# Varying a minibinder against a bacterial TIGR04076 family protein

Our target is a bacterial TIGR04076 family protein, possibly a single domain of it: MEEKKQTFGALRRRLRMKFCRLRATVVKKEGFCYHHYEVGNQFVFEDFTHPQKDFCLGAVHSMFPAMYALTFGAEFPFMENTRSLRTTCPDGKKVEFLIEVIDEQGNVLAKPRSAAPAGPNPKTMDIEIKECTGKCHYGYEIGDKIRVKGLKCPDGFCGAAYHMMFPTLFALNFGASYPFMENPDSLDTLTCPDGGHVVFKLTRVEEKDK

Our starting design is a minibinder of 77 residues: GLLTLEEFKEEARKALARFKREGADPDKVQILRDFVEEEPEDAYYFWKIIVFANQATSRKVNRRVAEIFARFVLREL

In silico complex, binder last:
Amino acid sequence: MEEKKQTFGALRRRLRMKFCRLRATVVKKEGFCYHHYEVGNQFVFEDFTHPQKDFCLGAVHSMFPAMYALTFGAEFPFMENTRSLRTTCPDGKKVEFLIEVIDEQGNVLAKPRSAAPAGPNPKTMDIEIKECTGKCHYGYEIGDKIRVKGLKCPDGFCGAAYHMMFPTLFALNFGASYPFMENPDSLDTLTCPDGGHVVFKLTRVEEKDK
Amino acid sequence: GLLTLEEFKEEARKALARFKREGADPDKVQILRDFVEEEPEDAYYFWKIIVFANQATSRKVNRRVAEIFARFVLREL
Repeated sequence: MEEKKQTFGALRRRLRMKFCRLRATVVKKEGFCYHHYEVGNQFVFEDFTHPQKDFCLGAVHSMFPAMYALTFGAEFPFMENTRSLRTTCPDGKKVEFLIEVIDEQGNVLAKPRSAAPAGPNPKTMDIEIKECTGKCHYGYEIGDKIRVKGLKCPDGFCGAAYHMMFPTLFALNFGASYPFMENPDSLDTLTCPDGGHVVFKLTRVEEKDK
Repeated sequence: GLLTLEEFKEEARKALARFKREGADPDKVQILRDFVEEEPEDAYYFWKIIVFANQATSRKVNRRVAEIFARFVLREL
């Protein structure tokens, strides 16, 4: 009983380490903020799905791709702490947040930028239609492939699929990986918001031999 | 939709039974089975995080994510 509880505790901690805590700090304010945020205000997100009560919905929307990406190991080589990113509220950039990964004690889990930074390294992603139940208004069919390069919109890209996929596209572009997948560079369960009629496989691929 | 807690537990049970038949370590399978039964809210929480990470919105796909969860936890054990 106590041995089993100890085993569950260790398992819980190991799983928790895969889904890190995030902190948003207001680092700049230029104008009136309806929510009265001030420089130095801090907000902790126990995971990327749990914003604080009463937190600005616009800010959550704009920072969600950063929170998602950082959770799954993305690195931003243009930041001094590559495990952080700045985002701004959508209301005219009046408030700017720094998003950081923190431990359970609130210490920043930082990774310093390389002294010899590589240039831009845009990634290529393949999107494959794995399932389709025949109700796709955009006309996707099983086996269709869409290639996304450098976070640029490809021809014929469905806006609803884009909205759903963007955090994943953003995360993969910056080096995220999914430890719960057999191929950690891929997710094959992404479903369209219209009842999941279309299931996408999204894979970060090495672009070569072109 | 999301599976209810009881639906998730059933899908996890089915996945674990299959993995055991396929040769997964029976001690690890038993540990995860016990975790799902005795700490169901914790198991369900981590499954939901994986569902949200996968952008999974259909019940069919959410059942598949229960298998993904079980396989992942077995690897972590």

Let's walk across the site. At one end, a target helix offers hydrophobic Phe8, Leu11 and Leu15 among positively charged Lys4, Arg12 and Arg16. The binder meets it with aromatic and acidic side chains from helices 2 and 3. Helix 3 then passes the target's loop from Asp47 to His50, and the binder loop that follows lies against the target's Thr189 to Thr191. Helix 4 returns over the target's Phe180.

Every structure here is a prediction, and every change in binding is a computer's assessment of that structure, with nothing measured.

## Round 1: Glu45 and Ala55

We begin with glutamate in place of Tyr45 and alanine in place of Gln55, and predicted binding is essentially unchanged. On helix 3, position 45 gives up its hydrogen bonds to the target's Arg16 and Asp47. In the loop, alanine still touches the target's Met164 and keeps the backbone hydrogen bonds to Thr191. Both original side chains appear dispensable here, but the starting design remains the current lead.

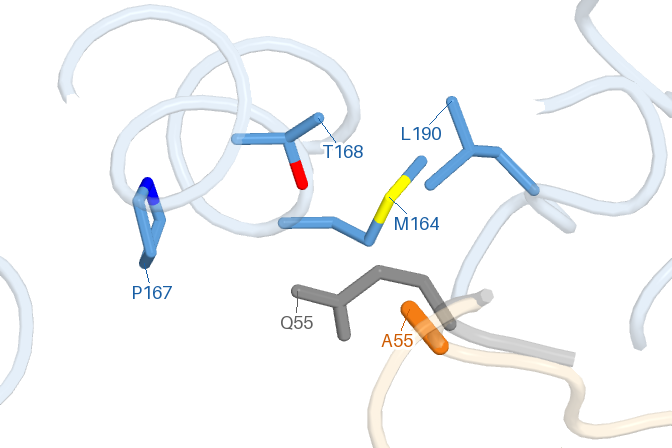
Alanine (orange) in place of Gln55 (gray), with the target's Met164, Pro167, Thr168 and Leu190 in blue. The close-ups each come from a single predicted structure, whose polar contacts are dashed; only those that persist from model to model count as bonds in the text.

## Round 2: Tyr38 and Ile53

With tyrosine in place of Glu38 and isoleucine in place of Ala53, the design ranks lower. On helix 2, tyrosine stays against the target's Phe8 but forfeits the salt bridge to Lys4. On helix 3, isoleucine reaches more of the target's aromatic residues, adding Phe19 and Tyr178. The cost could come from the missing charge or from crowding among those rings.

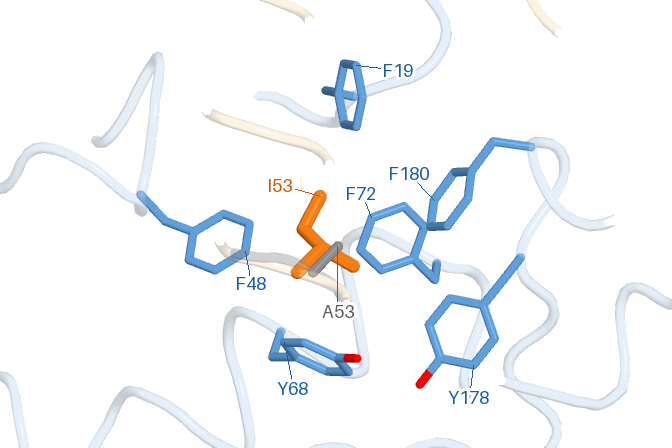
Isoleucine in place of Ala53, among the target's Phe19, Phe48, Tyr68, Phe72, Tyr178 and Phe180.

## Round 3: Trp50 and Leu56

Tryptophan in place of Ile50, together with leucine in place of Ala56, gives a predicted loss. From helix 3, tryptophan keeps contact with the target's Phe180 and adds Thr189, while loop position 56 only grazes the target either way. The whole binder shifts, and its Glu38 and Asp42 lose packing against the target helix, perhaps to accommodate the added bulk.

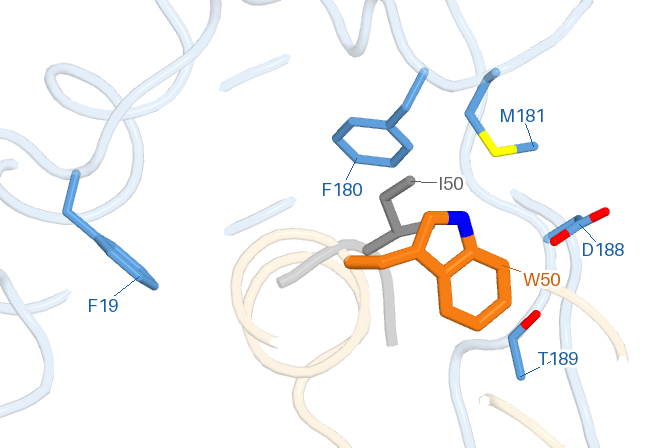
Tryptophan in place of Ile50, near the target's Phe19, Phe180 and Thr189.

## Round 4: Ala73

Now take alanine in place of Val73: predicted binding is stronger. Valine on helix 4 rests against the target's Leu11 and Leu15, whereas alanine hardly reaches them, so local contacts don't explain the gain. Alanine does favor helices more than valine, and a smaller residue may let the surfaces settle differently. Farther off, the binder's Tyr45 moves its hydrogen bonding to the backbone of the target's Phe19. This variant becomes the current lead.

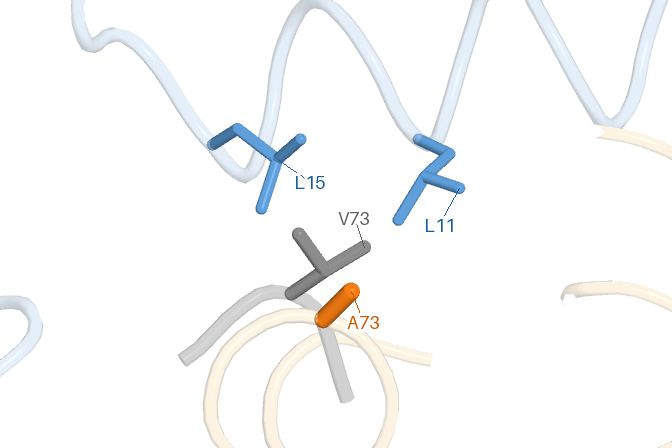
Alanine in place of Val73, beside the target's Leu11 and Leu15.

## Round 5: Tyr34 and Leu55

Tyrosine in place of Asp34 and leucine in place of Gln55 make a poorer predicted binder. Helix 2 loses a salt bridge to the target's Lys4. In the loop, leucine trades hydrogen bonds with the target's Met164 and Thr168 for hydrophobic contact with Phe64, Tyr68 and Pro167. Both mutations remove polar interactions, and either could be responsible.

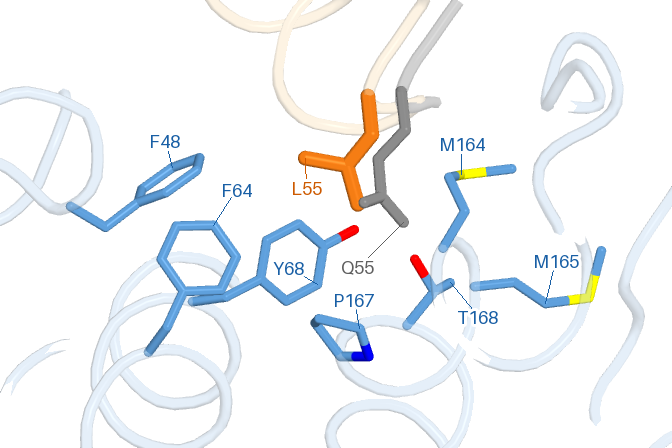
Leucine in place of Gln55, with the target's Phe64, Tyr68, Met164, Pro167 and Thr168.

## Round 6: Asn39 and Tyr69

The variant with asparagine in place of Glu39 and tyrosine in place of Phe69 underperforms in silico. Loop residue 39 leaves the target's Phe8 and hydrogen bonds to Arg12. On helix 4, either ring at 69 merely brushes the target's Leu15. Removing a negative charge beside a positive helix may hurt, though the contacts offer no clear cause.

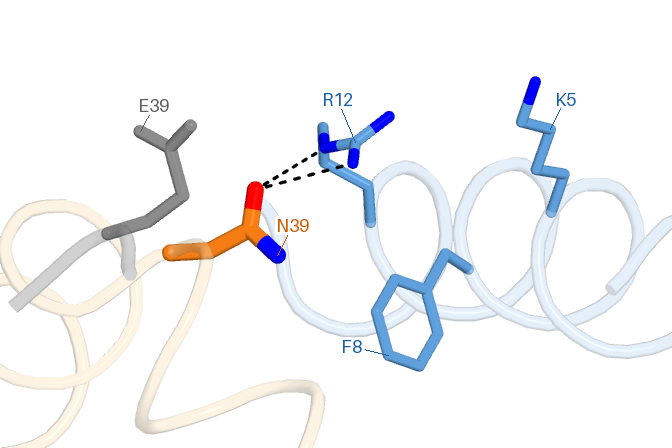
Asparagine in place of Glu39, near the target's Lys5, Phe8 and Arg12.

## Round 7: Ser54 and Trp72

Serine in place of Asn54, together with tryptophan in place of the binder's Phe72, gives a predicted gain. At the end of helix 3, serine keeps a hydrogen bond to the target's Thr189 but lets go of Leu187. On helix 4, tryptophan retains the target's Leu15, Pro179 and Phe180, and exchanges Met17 for Lys18 and Phe19. The larger ring plausibly fills this space better, although we cannot divide the credit. Both mutations join the current lead.

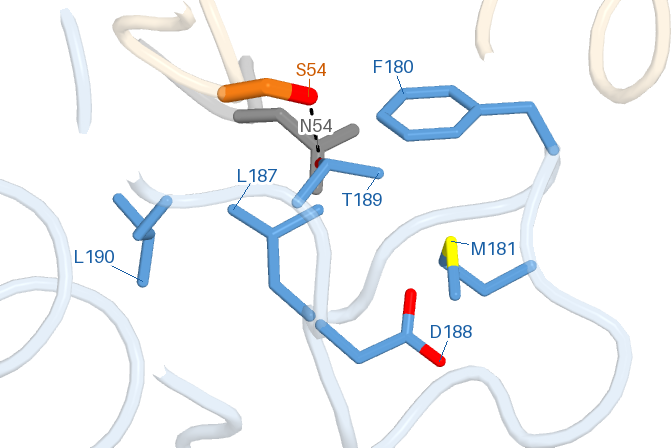
Serine in place of Asn54, alongside the target's Leu187, Asp188, Thr189 and Leu190.

## Round 8: Val54

With valine in place of Ser54, the design ranks about the same. The hydroxyl's bond to the target's Thr189 disappears, but valine bonds to that residue through its backbone and nestles against Phe180 and Leu187. It looks like an even trade, and serine stays.

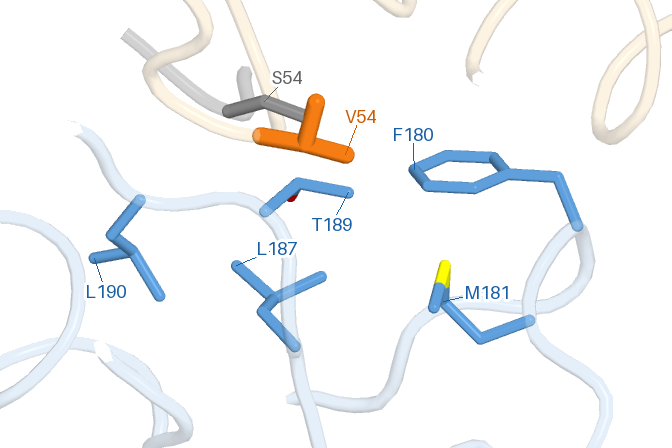
Valine in place of Ser54, with the target's Phe180, Leu187 and Thr189.

## Round 9: Met54 and Ser57

Methionine in place of Ser54 and serine in place of Thr57 leave predicted binding about level. Methionine spreads across the target's Phe180, Met181, Leu187 and Thr189. Meanwhile, loop residue 57 loses its hydrogen bonds to the target's Thr191 and Cys192. The effects may cancel, or both may be small. Neither mutation is kept.

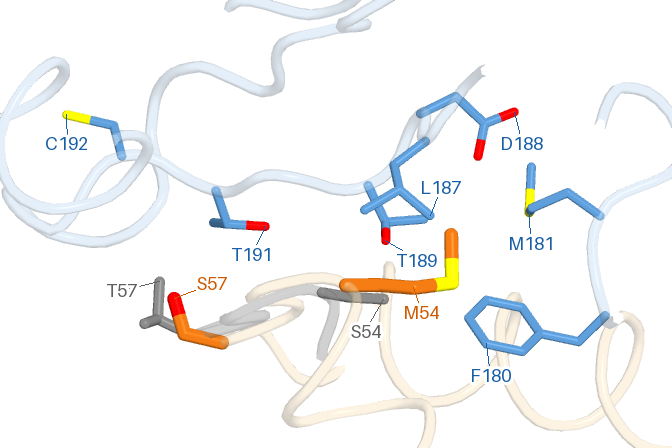
Methionine in place of Ser54 and serine in place of Thr57, with the target's Phe180, Met181, Thr189, Thr191 and Cys192.

## Round 10: Ile46 and Tyr69

Next come isoleucine in place of Phe46 and tyrosine in place of Phe69, with no appreciable predicted change. On helix 3, Phe46 spans the target's Arg12, Leu15 and Arg16, while isoleucine holds only Leu15. Tyrosine again sits at the fringe of the interface. Its tolerance here hints that Asn39 is the liability in round 6. The current lead stands.

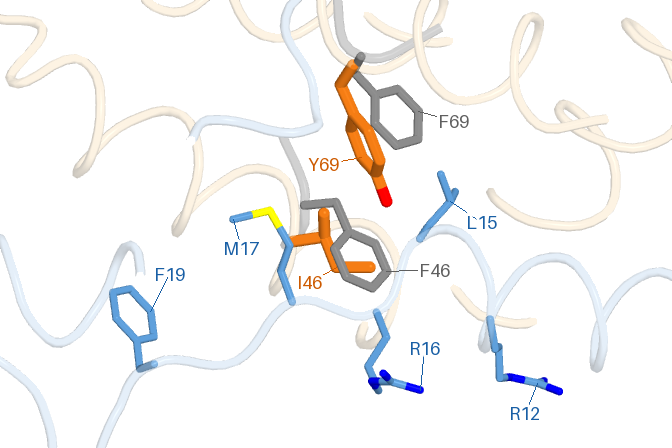
Isoleucine in place of Phe46 and tyrosine in place of Phe69, near the target's Arg12, Leu15 and Arg16.

## Round 11: Met68 and Phe73

Put methionine in place of Ile68 and phenylalanine in place of Ala73, and predicted binding is far weaker. Yet both helix 4 residues gain contacts. Methionine extends beyond the target's Phe180 to Met181 and Thr189, and phenylalanine presses on Leu11 and Leu15. Helix 2, however, loses contacts with the target's Thr7 and Leu11. Bulk at 73 may wedge the surfaces apart, which fits alanine outranking valine, but methionine could share the blame.

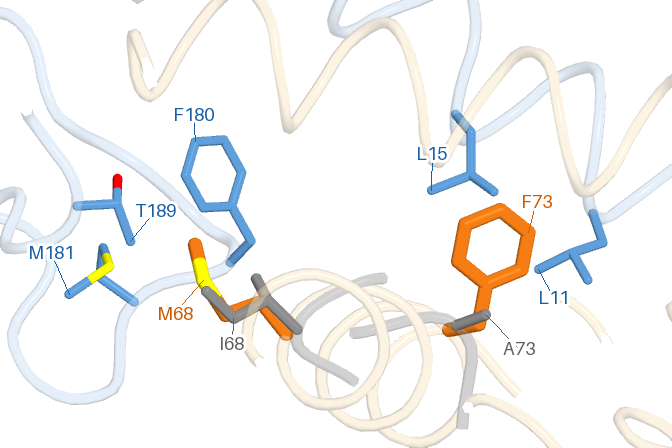
Methionine in place of Ile68 and phenylalanine in place of Ala73, with the target's Leu11, Leu15, Phe180, Met181 and Thr189.

## Round 12: Met54 and Phe68

Pairing methionine in place of Ser54 with phenylalanine in place of Ile68 brings a large predicted loss. Methionine makes the same contacts as in round 9, where it is tolerated, so suspicion falls on phenylalanine. That ring touches the target's Met181 instead of Phe180, and the binder's Thr57 loses its hydrogen bonds to the target's Thr191. Isoleucine's compact shape seems to suit this spot better.

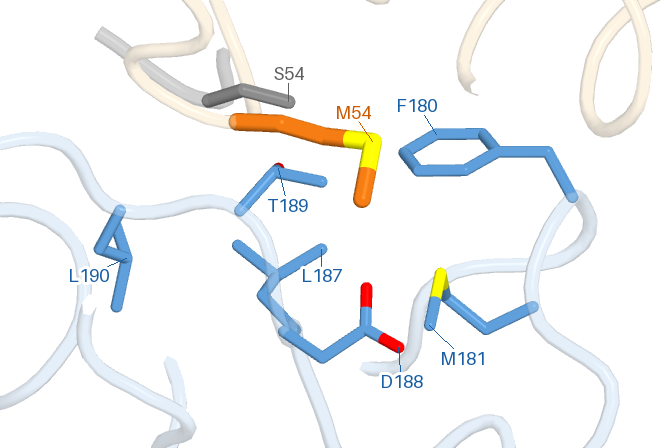
Methionine in place of Ser54, beside the target's Phe180, Met181, Leu187 and Thr189.

## Round 13: Val72

With valine in place of Trp72, the design ranks far lower. Tryptophan bridges two parts of the target, with Leu15, Lys18 and Phe19 on one side and Pro179 and Phe180 on the other. Valine reaches only Phe180. Because this mutation comes alone, we can assign the loss to position 72, most likely to that missing bridge.

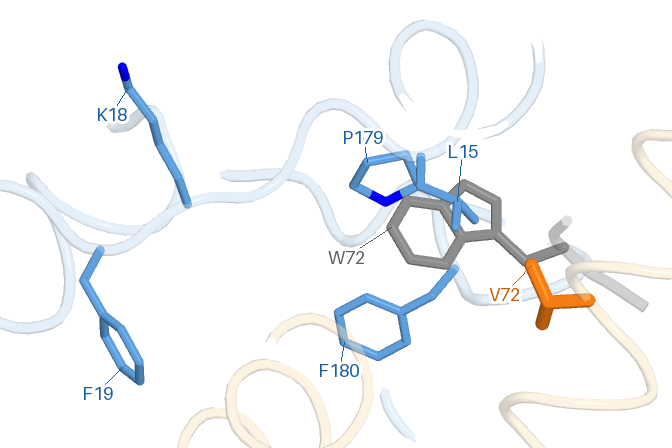
Valine in place of Trp72, among the target's Leu15, Lys18, Phe19, Pro179 and Phe180.

## Round 14: Glu34

Glutamate in place of Asp34 performs about equally in silico. Either acid lies against the target's Lys4 and Phe8 and forms the salt bridge to Lys4. Side-chain length apparently matters little when that charge pair survives. We keep aspartate.

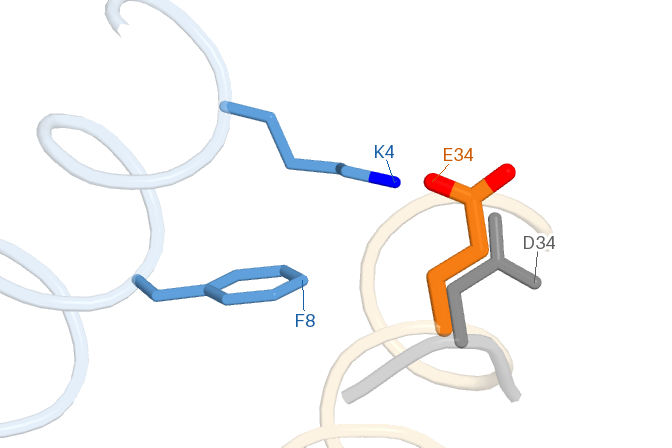
Glutamate in place of Asp34, next to the target's Lys4 and Phe8.

## Round 15: Lys49 and Gly57

Lysine in place of Ile49 and glycine in place of Thr57 make a better predicted binder. On helix 3, isoleucine touches the target's Phe19 and Asp47 but offers the acid no partner. Lysine preserves the Phe19 contact, forms a salt bridge with Asp47, and hydrogen bonds to the target's Thr49 and His50. Glycine retains only a backbone hydrogen bond to the target's Thr191. Lysine's chemical match is an attractive explanation, though a more flexible loop may contribute. Both mutations enter the current lead.

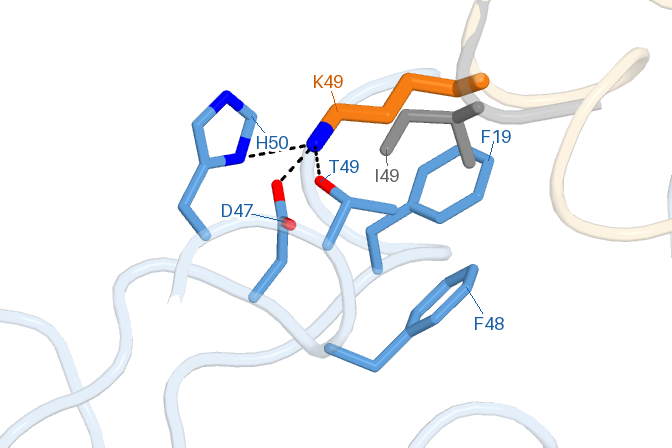
Lysine in place of Ile49, with the target's Phe19, Asp47, Thr49 and His50.

## Round 16: Asp39 and Tyr54

With aspartate in place of Glu39 and tyrosine in place of Ser54, predicted binding is weaker. The shorter acid keeps its salt bridge to the target's Arg12 but no longer reaches Phe8. Tyrosine hydrogen bonds to the target's Asp188 instead of Thr189. Elsewhere, the binder's Lys49 loses its bonds to the target's Thr49 and His50, suggesting that one or both mutations disturb the wider fit.

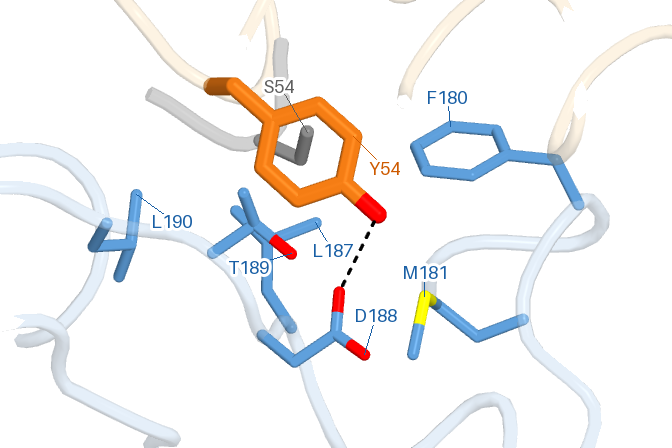
Tyrosine in place of Ser54, near the target's Leu187, Asp188 and Thr189.

## The mutations carried forward

The best design overall comes from round 15. It carries Lys49, Ser54, Gly57, Trp72 and Ala73, ranks far higher than the start, and has a confidently predicted interface.

Here is its sequence: GLLTLEEFKEEARKALARFKREGADPDKVQILRDFVEEEPEDAYYFWKKIVFASQAGSRKVNRRVAEIFARWALREL

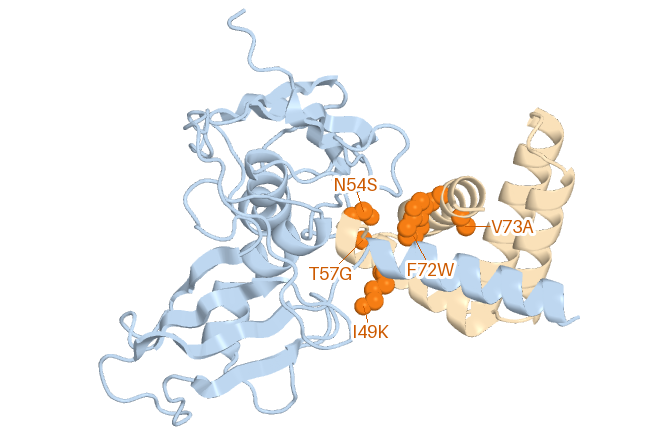
The final complex, with the target pale blue, the binder pale orange and the side chains that differ from the start as orange spheres.

## What this target wants from a binder

The predictions favor a large aromatic residue at binder position 72, spanning the target's Leu15 and Phe180. Nearby, they favor isoleucine at 68 and a small residue at 73.

Toward the target's Lys4 and Arg12, they favor keeping the acids at binder positions 34, 38 and 39, although each is removed only alongside another mutation. Lysine at 49, facing the target's Asp47, is favored in combination with glycine at 57. Binder position 54 accepts serine, valine and probably methionine, while the loop after it holds the target's Thr191 through its backbone.

What the predictions discourage is shrinking position 72 to valine, replacing Ile68 with a longer or larger side chain, and adding bulk at 73. Variants with larger residues at 50 or 53, or tyrosine at 54, also rank lower. Apart from position 72, these warnings rest mainly on paired mutations. Still, several of those side chains touch more of the target while the design fares worse, so judge each new contact by what happens to the rest of the interface.